The target was a bacterial P-II family nitrogen regulator.

Target sequence: MKKIEAIVKPSKLEAIKEALVLAEIPCMTISAVKGAGLQRGFTEVYRGTERKLNLLNKVKIECVVSDDNLEKAIDIIVNNAHTGEIGDGKIFVYDVADAIRIRTKERGPQAIR

Starting antibody Fv, numbered sequentially along each chain: VH: QVQLQESGPGLVKPSQTLSLTCSFSGFSLSTSGYDVGWIRQPSGKGLEWLAHIYANDGKAYNPSLKSRLTISKDTSKNQVSLKITSVTAADTAVYFCARSPGLGFLYQSWGQGTLVTVSS VL: DIQMTQSTSSLSASVGDRVTITCRASQSISQRLNWYQQKPGKAVKLLIYWADVLQSGVPSRFSGSGSGTDYTLTISSLQQEDFATYFCQQFYSLPLTFGQGTKLEIK

A model of the two together, with the target as the first chain:
Amino acid sequence: MKKIEAIVKPSKLEAIKEALVLAEIPCMTISAVKGAGLQRGFTEVYRGTERKLNLLNKVKIECVVSDDNLEKAIDIIVNNAHTGEIGDGKIFVYDVADAIRIRTKERGPQAIR
Amino acid sequence: QVQLQESGPGLVKPSQTLSLTCSFSGFSLSTSGYDVGWIRQPSGKGLEWLAHIYANDGKAYNPSLKSRLTISKDTSKNQVSLKITSVTAADTAVYFCARSPGLGFLYQSWGQGTLVTVSS
Amino acid sequence: DIQMTQSTSSLSASVGDRVTITCRASQSISQRLNWYQQKPGKAVKLLIYWADVLQSGVPSRFSGSGSGTDYTLTISSLQQEDFATYFCQQFYSLPLTFGQGTKLEIK
């Protein structure tokens, strides 16, 4: 099992969501976040001046998938989020040691179905 | 709007080198992270994958033609080129270029194709 | 090389029909399969990727299914604009290979 954490532009959320549902990967948690990245390069030379990073609105999409669905889920997110410009976002992939369905106490892959 | 336009010689004599160019508008090869592929279709026949150039300049060729093929990218001109050496009548086809979103597996956008005829 | 076989080269159907086009791989490709539509005088159009994921902007009457070696493209209610040639393409391994195409003719 793997956890996907995708940080994407808000405008891309609906297309990603629709494609994941069609692929039968519907279990996701979505949160509004603020992020800083490469698009936030300082145009002024830093010289003893403290400056806050500008934060941009992003959407975080989190889902736990089987190992068999990992490559497909990544391809769906990239295909629907990619523009080729700075600010498209990033995907992080984490190992998941266990998952537990609270209602049934099922563990492992059975718990994320 | 992303547009891909193939250009080629139209007519090539046997044993010569066929040179094809794909020009892009609506996105930048240098910054976009897109891959580009070449596919051909002989008249009334199926599609044959020829070559693929990755955003990182990696290259892949169809093994059946590998010794004859060269794919290259000119980011300053926003162009991808394909050369096929020692052409024969079997190389007569419509040639397409196509763009992939960086995983190298799906061609989202295609040009309309350019016909190349190999004839004496 | 992985051979992709579309057993039907030409298929006739009427507007409103449900149409199914099949594609078989010479080995298991684990859903690494795309479907394309080709119309005369038009650029080739991606319809379906990863066997069952609809490309953005493609009408919902198109759907894909399959696993292992056997894959299908379905048009649930055929429209006049759907007459075209349809190709499957595997991306399990290089070289990328296409089926020979299925031409859909509307009666």
């Amino acid at each position: 099992m793997k956890k996907i954490e995708a940080i994407v532009k808000p405008s891309k959320l609906e297309a990603i969501k629709e494609a994941l549902v069609l692929a039968e990967i519907p279990c996701m948690t979505i949160s509004a976040v603020k992020g800083a990245g490469l698009q936030r390069g300082f145009t002024e030379v830093y010289r003893g001046t403290e400056r806050k990073l500008n934060l941009l609105n992003k959407v975080k999409i989190e889902c736990v998938v089987s190992d068999d669905n990992l490559e497909k889920a990544i391809d769906i997110i990239v295909n629907n989020a990619h523009t080729g410009e700075i600010g498209d976002g990033k995907i992080f992939v984490y190992d998941v040691a266990d998952a537990i369905r609270i209602r049934t106490k099922e563990r492992g892959p059975q718990a994320i179905r | 709007q992303v547009q891909l336009q193939e250009s080629g010689p139209g007519l090539v004599k046997p044993s010569q080198t066929l040179s094809l160019t794909c020009s892009f508008s609506g996105f930048s090869l240098s910054t976009s992270g897109y891959d580009v592929g070449w596919i051909r279709q002989p008249s009334g026949k199926g599609l044959e994958w020829l070559a693929h150039i990755y955003a990182n300049d990696g290259k892949a060729y169809n093994p059946s033609l590998k010794s004859r093929l060269t794919i290259s990218k000119d980011t300053s001109k926003n162009q991808v080129s394909l050369k096929i050496t020692s052409v024969t009548a079997a190389d007569t086809a419509v040639y397409f270029c196509a763009r992939s979103p960086g995983l190298g597996f799906l061609y989202q956008s295609w040009g309309q194709g350019t016909l190349v005829t190999v004839s004496s | 090389d992985i051979q992709m076989t579309q057993s039907t080269s030409s298929l006739s159907a009427s507007v409103g029909d449900r149409v199914t086009i099949t594609c078989r791989a010479s080995q298991s490709i684990s859903q690494r399969l795309n479907w394309y539509q080709q119309k005369p005088g038009k650029a080739v159009k991606l319809l379906i990727y990863w066997a069952d994921v609809l490309q953005s902007g493609v009408p919902s009457r198109f759907s894909g299914s399959g696993s292992g070696t056997d894959y299908t493209l379905t048009i649930s209610s055929l429209q006049q604009e759907d007459f075209a040639t349809y190709f499957c393409q595997q991306f399990y391994s290089l070289p990328l290979t296409f089926g020979q195409g299925t031409k859909l003719e509307i009666k």

All structures and binding outcomes described here were computed, and none was measured.

## VL Y49F

The framework change VL Y49F was predicted to impair binding. VL Tyr49 had rested against target Ile76 and Asn79 and hydrogen-bonded to Asn79 and Asn80. The variant could not be placed reliably, but phenylalanine keeps the ring and lacks the hydroxyl, so the lost hydrogen bonds were the likely cost.

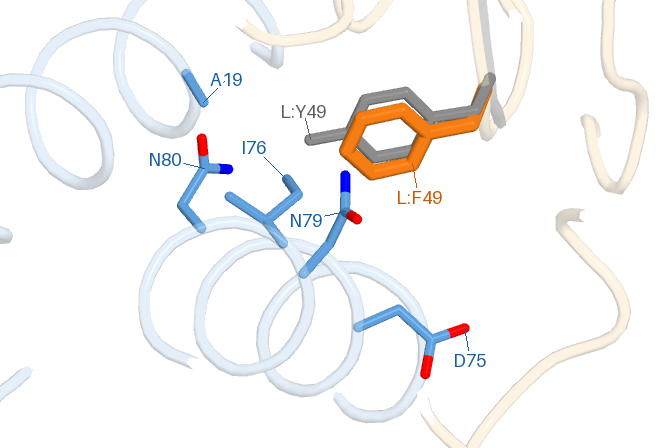
VL Y49F is shown with the old side chain in gray, the new one in orange, and target Ala19, Asp75, Ile76, Asn79 and Asn80 in blue. Each close-up shows one of several predicted models, with close polar atoms joined by dashes; the text follows the consensus of the predictions, so the two can differ.

## VL R32V

In CDR-L1, VL R32V was predicted to be severely damaging. The arginine had formed a salt bridge with target Glu71, which a short, uncharged valine cannot make. That probably explained the result, although the variant's binding geometry was uncertain.

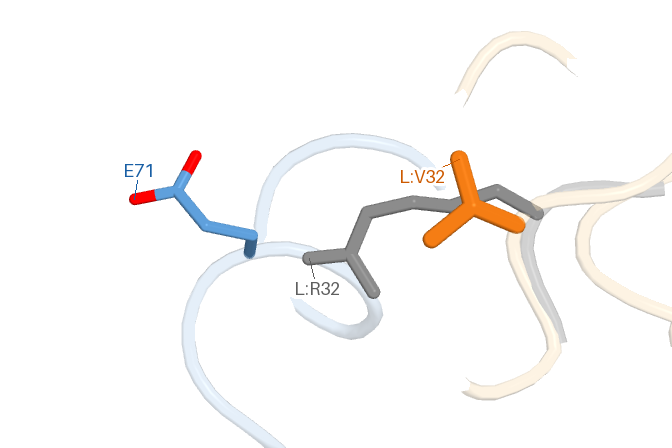
VL R32V is shown with target Glu71.

## VL Y49D

Binding was predicted to be greatly impaired by VL Y49D. No dependable model of the complex emerged. Aspartate removed the ring that had covered target Ile76 and Asn79, and was probably too short to replace the hydrogen bonds. A charge beside that isoleucine may also have been costly.

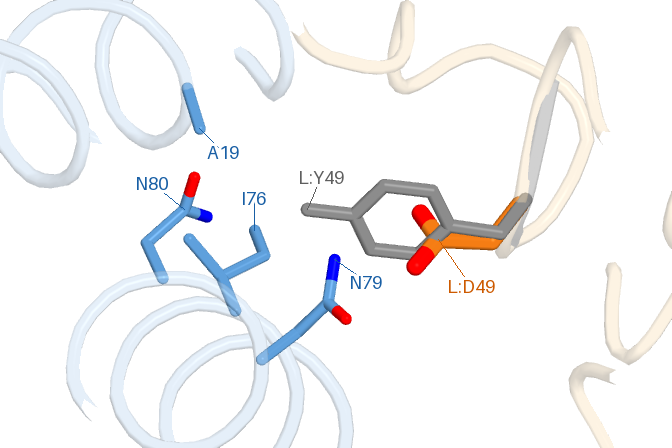
VL Y49D is overlaid on the working design's pose, with target Ala19, Ile76, Asn79 and Asn80.

## VH S32Y

The CDR-H1 change VH S32Y was predicted to be tolerated, leaving binding about the same. Serine had made a backbone hydrogen bond to target His82. Tyrosine instead lay against target Gly84 and Glu85, while VH Leu106 gained packing against target Asn79. The exchange appeared roughly even, and the working design kept serine.

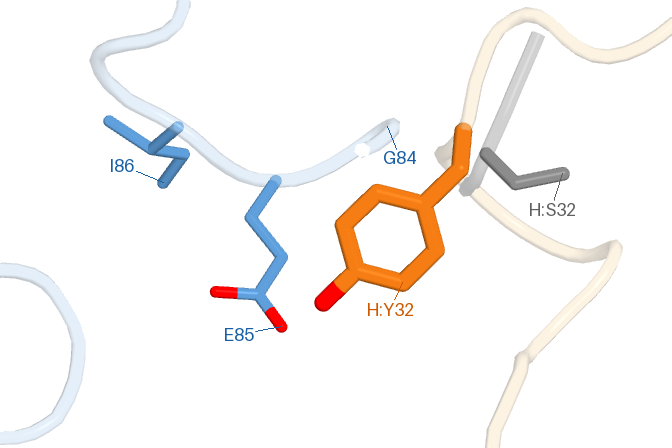
VH S32Y is shown with target Gly84, Glu85 and Ile86.

## VH L103E

VH L103E, in CDR-H3, was predicted to impair binding sharply. The leucine had only grazed target Asp75, so there was little packing to lose. Repulsion between glutamate and that aspartate was a plausible cause, though there was no trustworthy structure to confirm it.

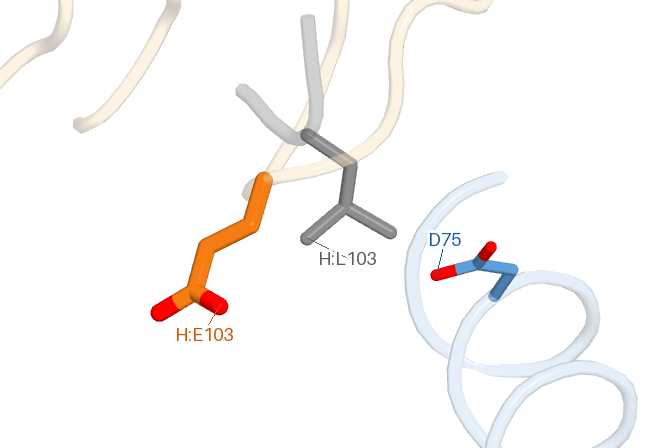
VH L103E is shown with target Asp75.

## VL W50P

The prediction for VL W50P, in CDR-L2, was strongly impaired binding. Tryptophan had spanned target Glu71, Lys72 and Asp75 and hydrogen-bonded to Asp75. The new arrangement was unresolved, but proline offers neither a broad surface nor a hydrogen-bond donor, and it may also have distorted the loop.

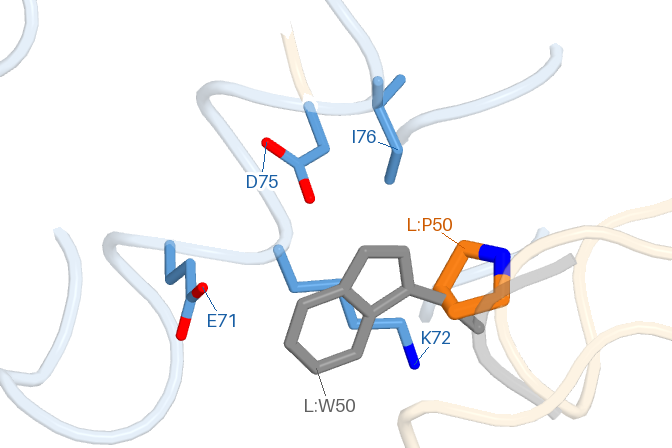
VL W50P is overlaid on the working design's pose, with target Glu71, Lys72, Asp75 and Ile76.

## VL Y49M

VL Y49M was predicted to be highly damaging. Its contacts could not be assigned with confidence. Methionine is hydrophobic, but lacks the ring and hydroxyl that had engaged target Ile76, Asn79 and Asn80. Since phenylalanine had cost less than either methionine or aspartate, both features of tyrosine probably mattered.

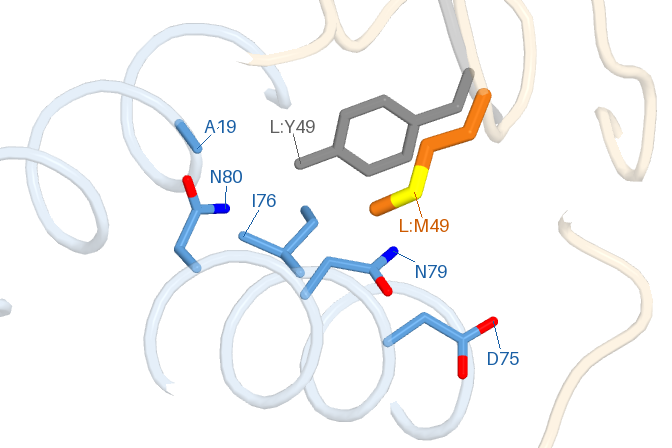
VL Y49M is shown with target Ala19, Asp75, Ile76, Asn79 and Asn80.

## VL R32Q

VL R32Q was predicted to impair binding. Glutamine cannot form the salt bridge to target Glu71, and where it settled was unclear. The penalty was smaller than with valine, suggesting that length and polarity partly compensated for the missing positive charge.

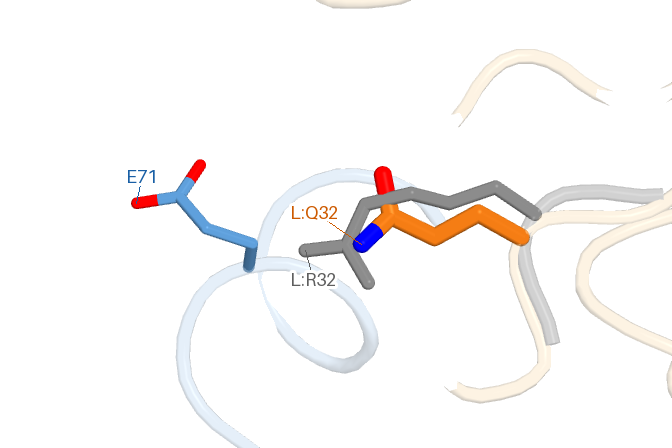
VL R32Q is shown with target Glu71.

## VL Q55I

A damaging effect was predicted for VL Q55I in CDR-L2. Glutamine had hydrogen-bonded to target Asn79. The variant gave no reliable geometry, but isoleucine presumably put a nonpolar group where the asparagine had had a polar partner.

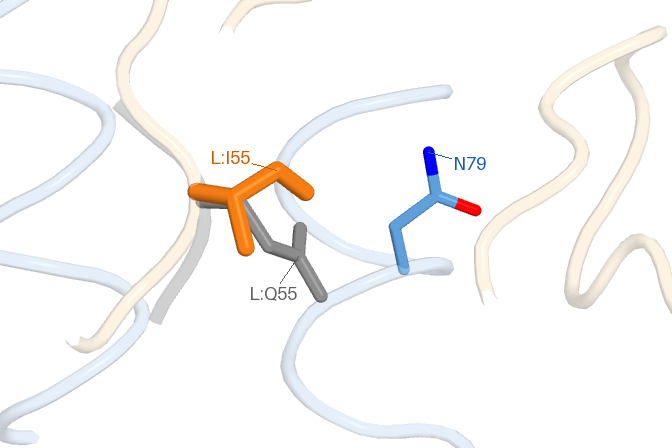
VL Q55I is shown with target Asn79.

## VH G33I

In CDR-H1, VH G33I was predicted to impair binding severely. Glycine had made only glancing contact with target His82, and the variant's placement was uncertain, so contacts did not explain the loss. A branched side chain may have crowded the site or strained the loop.

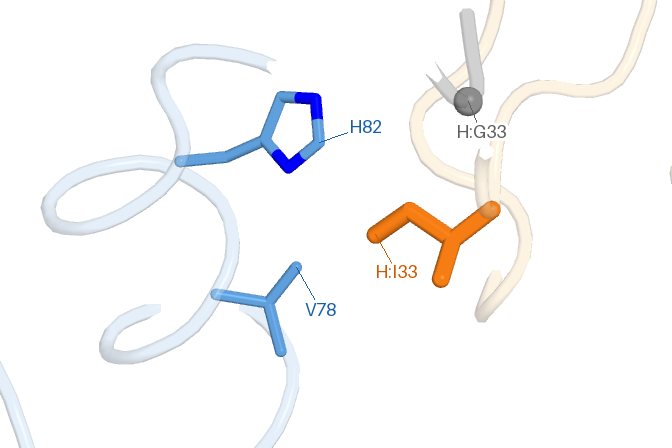
VH G33I is shown with target Val78 and His82.

## VH L106N

In CDR-H3, VH L106N was predicted to improve binding, and it entered the working design. Leucine had merely brushed target Asn79, whereas asparagine hydrogen-bonded to it. VL Tyr49 and VL Gln55 lost their own hydrogen bonds to that residue, and VL Gln31 gained one to target Lys72. With so much rearranged, no single bond could be credited, but a smaller, polar residue seemed to suit these polar surroundings.

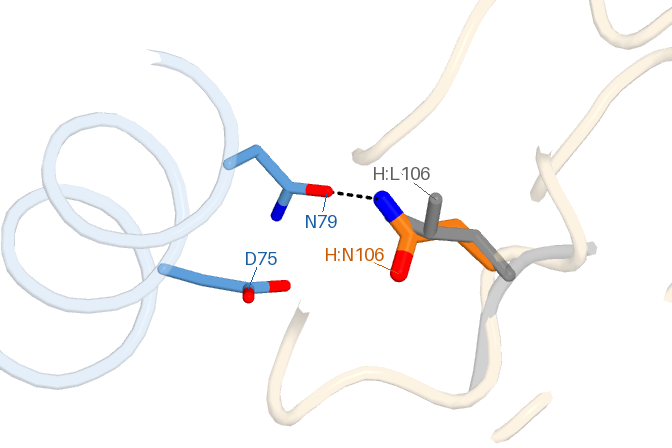
VH L106N is shown with target Asp75 and Asn79.

## VH G104R

VH G104R, also in CDR-H3, was predicted to be very damaging to the working design. The glycine backbone had hydrogen-bonded to target Asp75. Although arginine might seem a natural partner for aspartate, its bulk may have prevented that close approach. The modelled complex was too uncertain to tell.

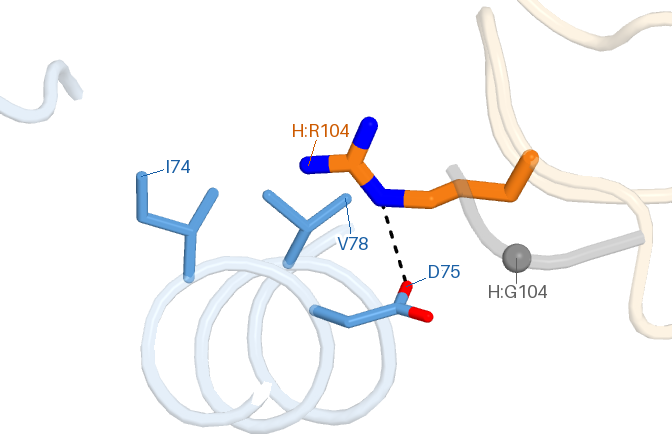
VH G104R is shown with target Ile74, Asp75 and Val78.

## VL Q31E

The CDR-L1 change VL Q31E was predicted to impair binding. The hydrogen bond to target Lys72 became a salt bridge, while VL Val53 lost its packing against target Ala19. The new charge pair may not have repaid that loss and the cost of stripping water from a carboxylate, especially as VL Asp52 already paired with the same lysine.

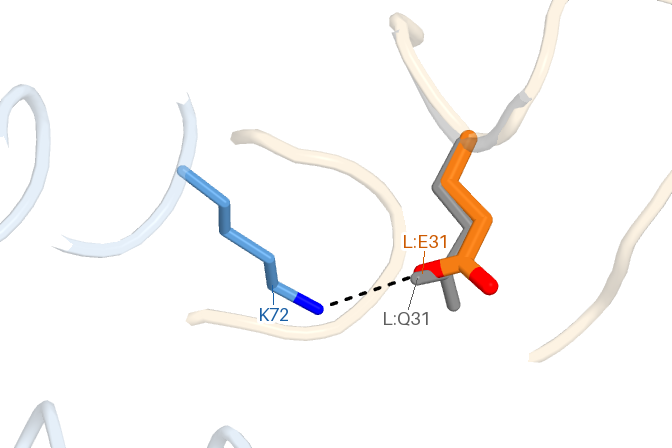
VL Q31E is shown with target Lys72.

## VH P101V

The CDR-H3 change VH P101V was predicted to be advantageous and was carried forward alongside VH L106N. Proline had packed against target His82, and valine kept that contact while also reaching Asn79. VL Trp50 gained a backbone hydrogen bond to target Lys72. Broader packing, a less constrained loop, or both could have accounted for the gain.

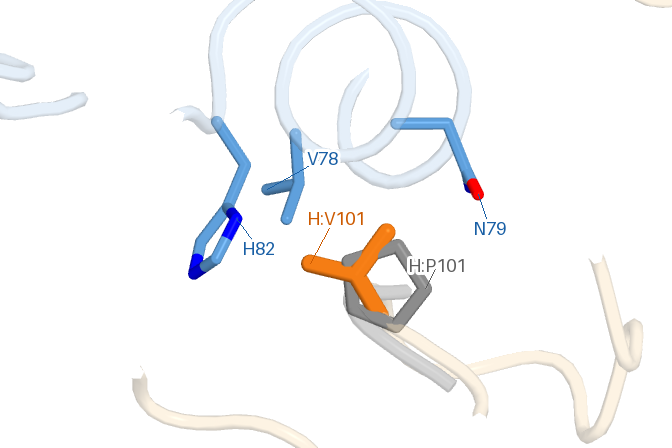
VH P101V is shown with target Val78, Asn79 and His82.

## VH G33D

Binding was predicted to be heavily impaired by VH G33D. Like glycine, aspartate only skimmed target His82, adding a faint contact with Gly84. VH Tyr34 gained a hydrogen bond to the backbone of target Thr83, but VH Ser32 lost its backbone hydrogen bond to target His82. Together with the isoleucine result, this suggested that the loop depended on glycine's small size or flexibility.

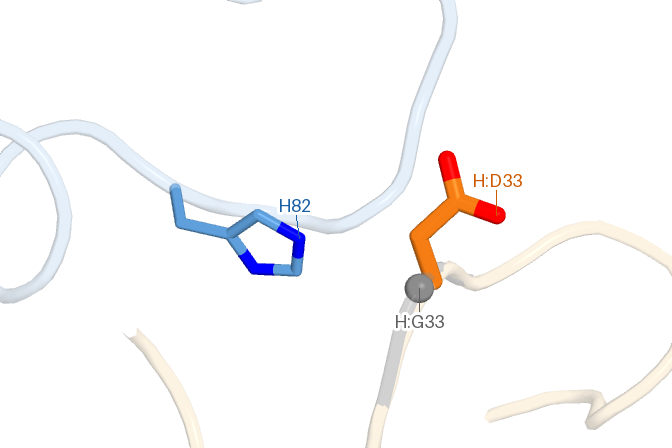
VH G33D is shown with target His82.

## VH N106S

VH N106S was predicted to be neutral, so the working design retained asparagine. By this stage VH Asn106 touched target Asp75 and Asn79 only lightly, and serine made no persistent contact. The earlier gain at this position may therefore have owed more to replacing leucine with a small polar residue than to a particular hydrogen bond.

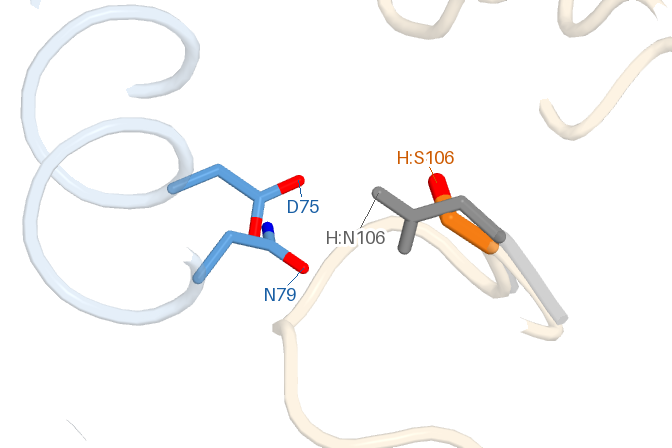
VH N106S is shown with target Asp75 and Asn79.

## The final design

The best design combined VH P101V/L106N with an unchanged VL. It was predicted to improve binding greatly over the start, with moderate confidence in the modelled interface.

Final sequence: VH: QVQLQESGPGLVKPSQTLSLTCSFSGFSLSTSGYDVGWIRQPSGKGLEWLAHIYANDGKAYNPSLKSRLTISKDTSKNQVSLKITSVTAADTAVYFCARSVGLGFNYQSWGQGTLVTVSS VL: DIQMTQSTSSLSASVGDRVTITCRASQSISQRLNWYQQKPGKAVKLLIYWADVLQSGVPSRFSGSGSGTDYTLTISSLQQEDFATYFCQQFYSLPLTFGQGTKLEIK

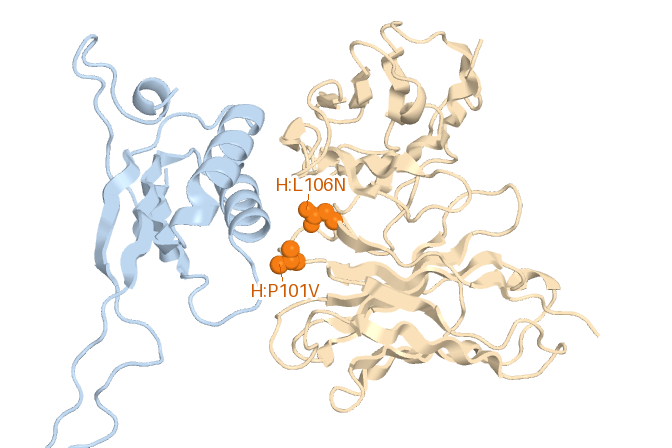
The final complex is shown with the target in pale blue, the binder in pale orange, and the VH P101V/L106N side chains as orange spheres.

## What the predictions favored

The predictions favored a binder that followed the helical target surface from Glu71 to Asn80 and reached His82 in the adjoining loop. On VL, this meant aromatic residues able to hydrogen-bond: Tyr49 for target Ile76, Asn79 and Asn80, and Trp50 for target Glu71, Lys72 and Asp75. A long, positive VL Arg32 was preferred opposite target Glu71, and a neutral VL Gln31 opposite target Lys72. VL Asp52 paired with that lysine and VL Val53 covered target Ala19 and Ile76, though neither was varied.

On VH, the predictions favored Val101 against target Asn79 and His82, a small polar residue at 106, and Leu103 and Gly104, whose backbones bonded to target Asp75. VH Ser32 bonded to target His82 through its backbone but could give way to tyrosine. VH Tyr34 packed against the same histidine and VH Gln108 bonded to target Asn79, with no alternatives tried.

The changes to avoid, by these predictions, were adding side chains at VH Gly33 or Gly104, placing acids at VH 103 or VL 31, making VL 55 hydrophobic, and giving up the charge at VL 32, the hydroxyl at VL 49 or the aromatic rings at VL 49 and 50.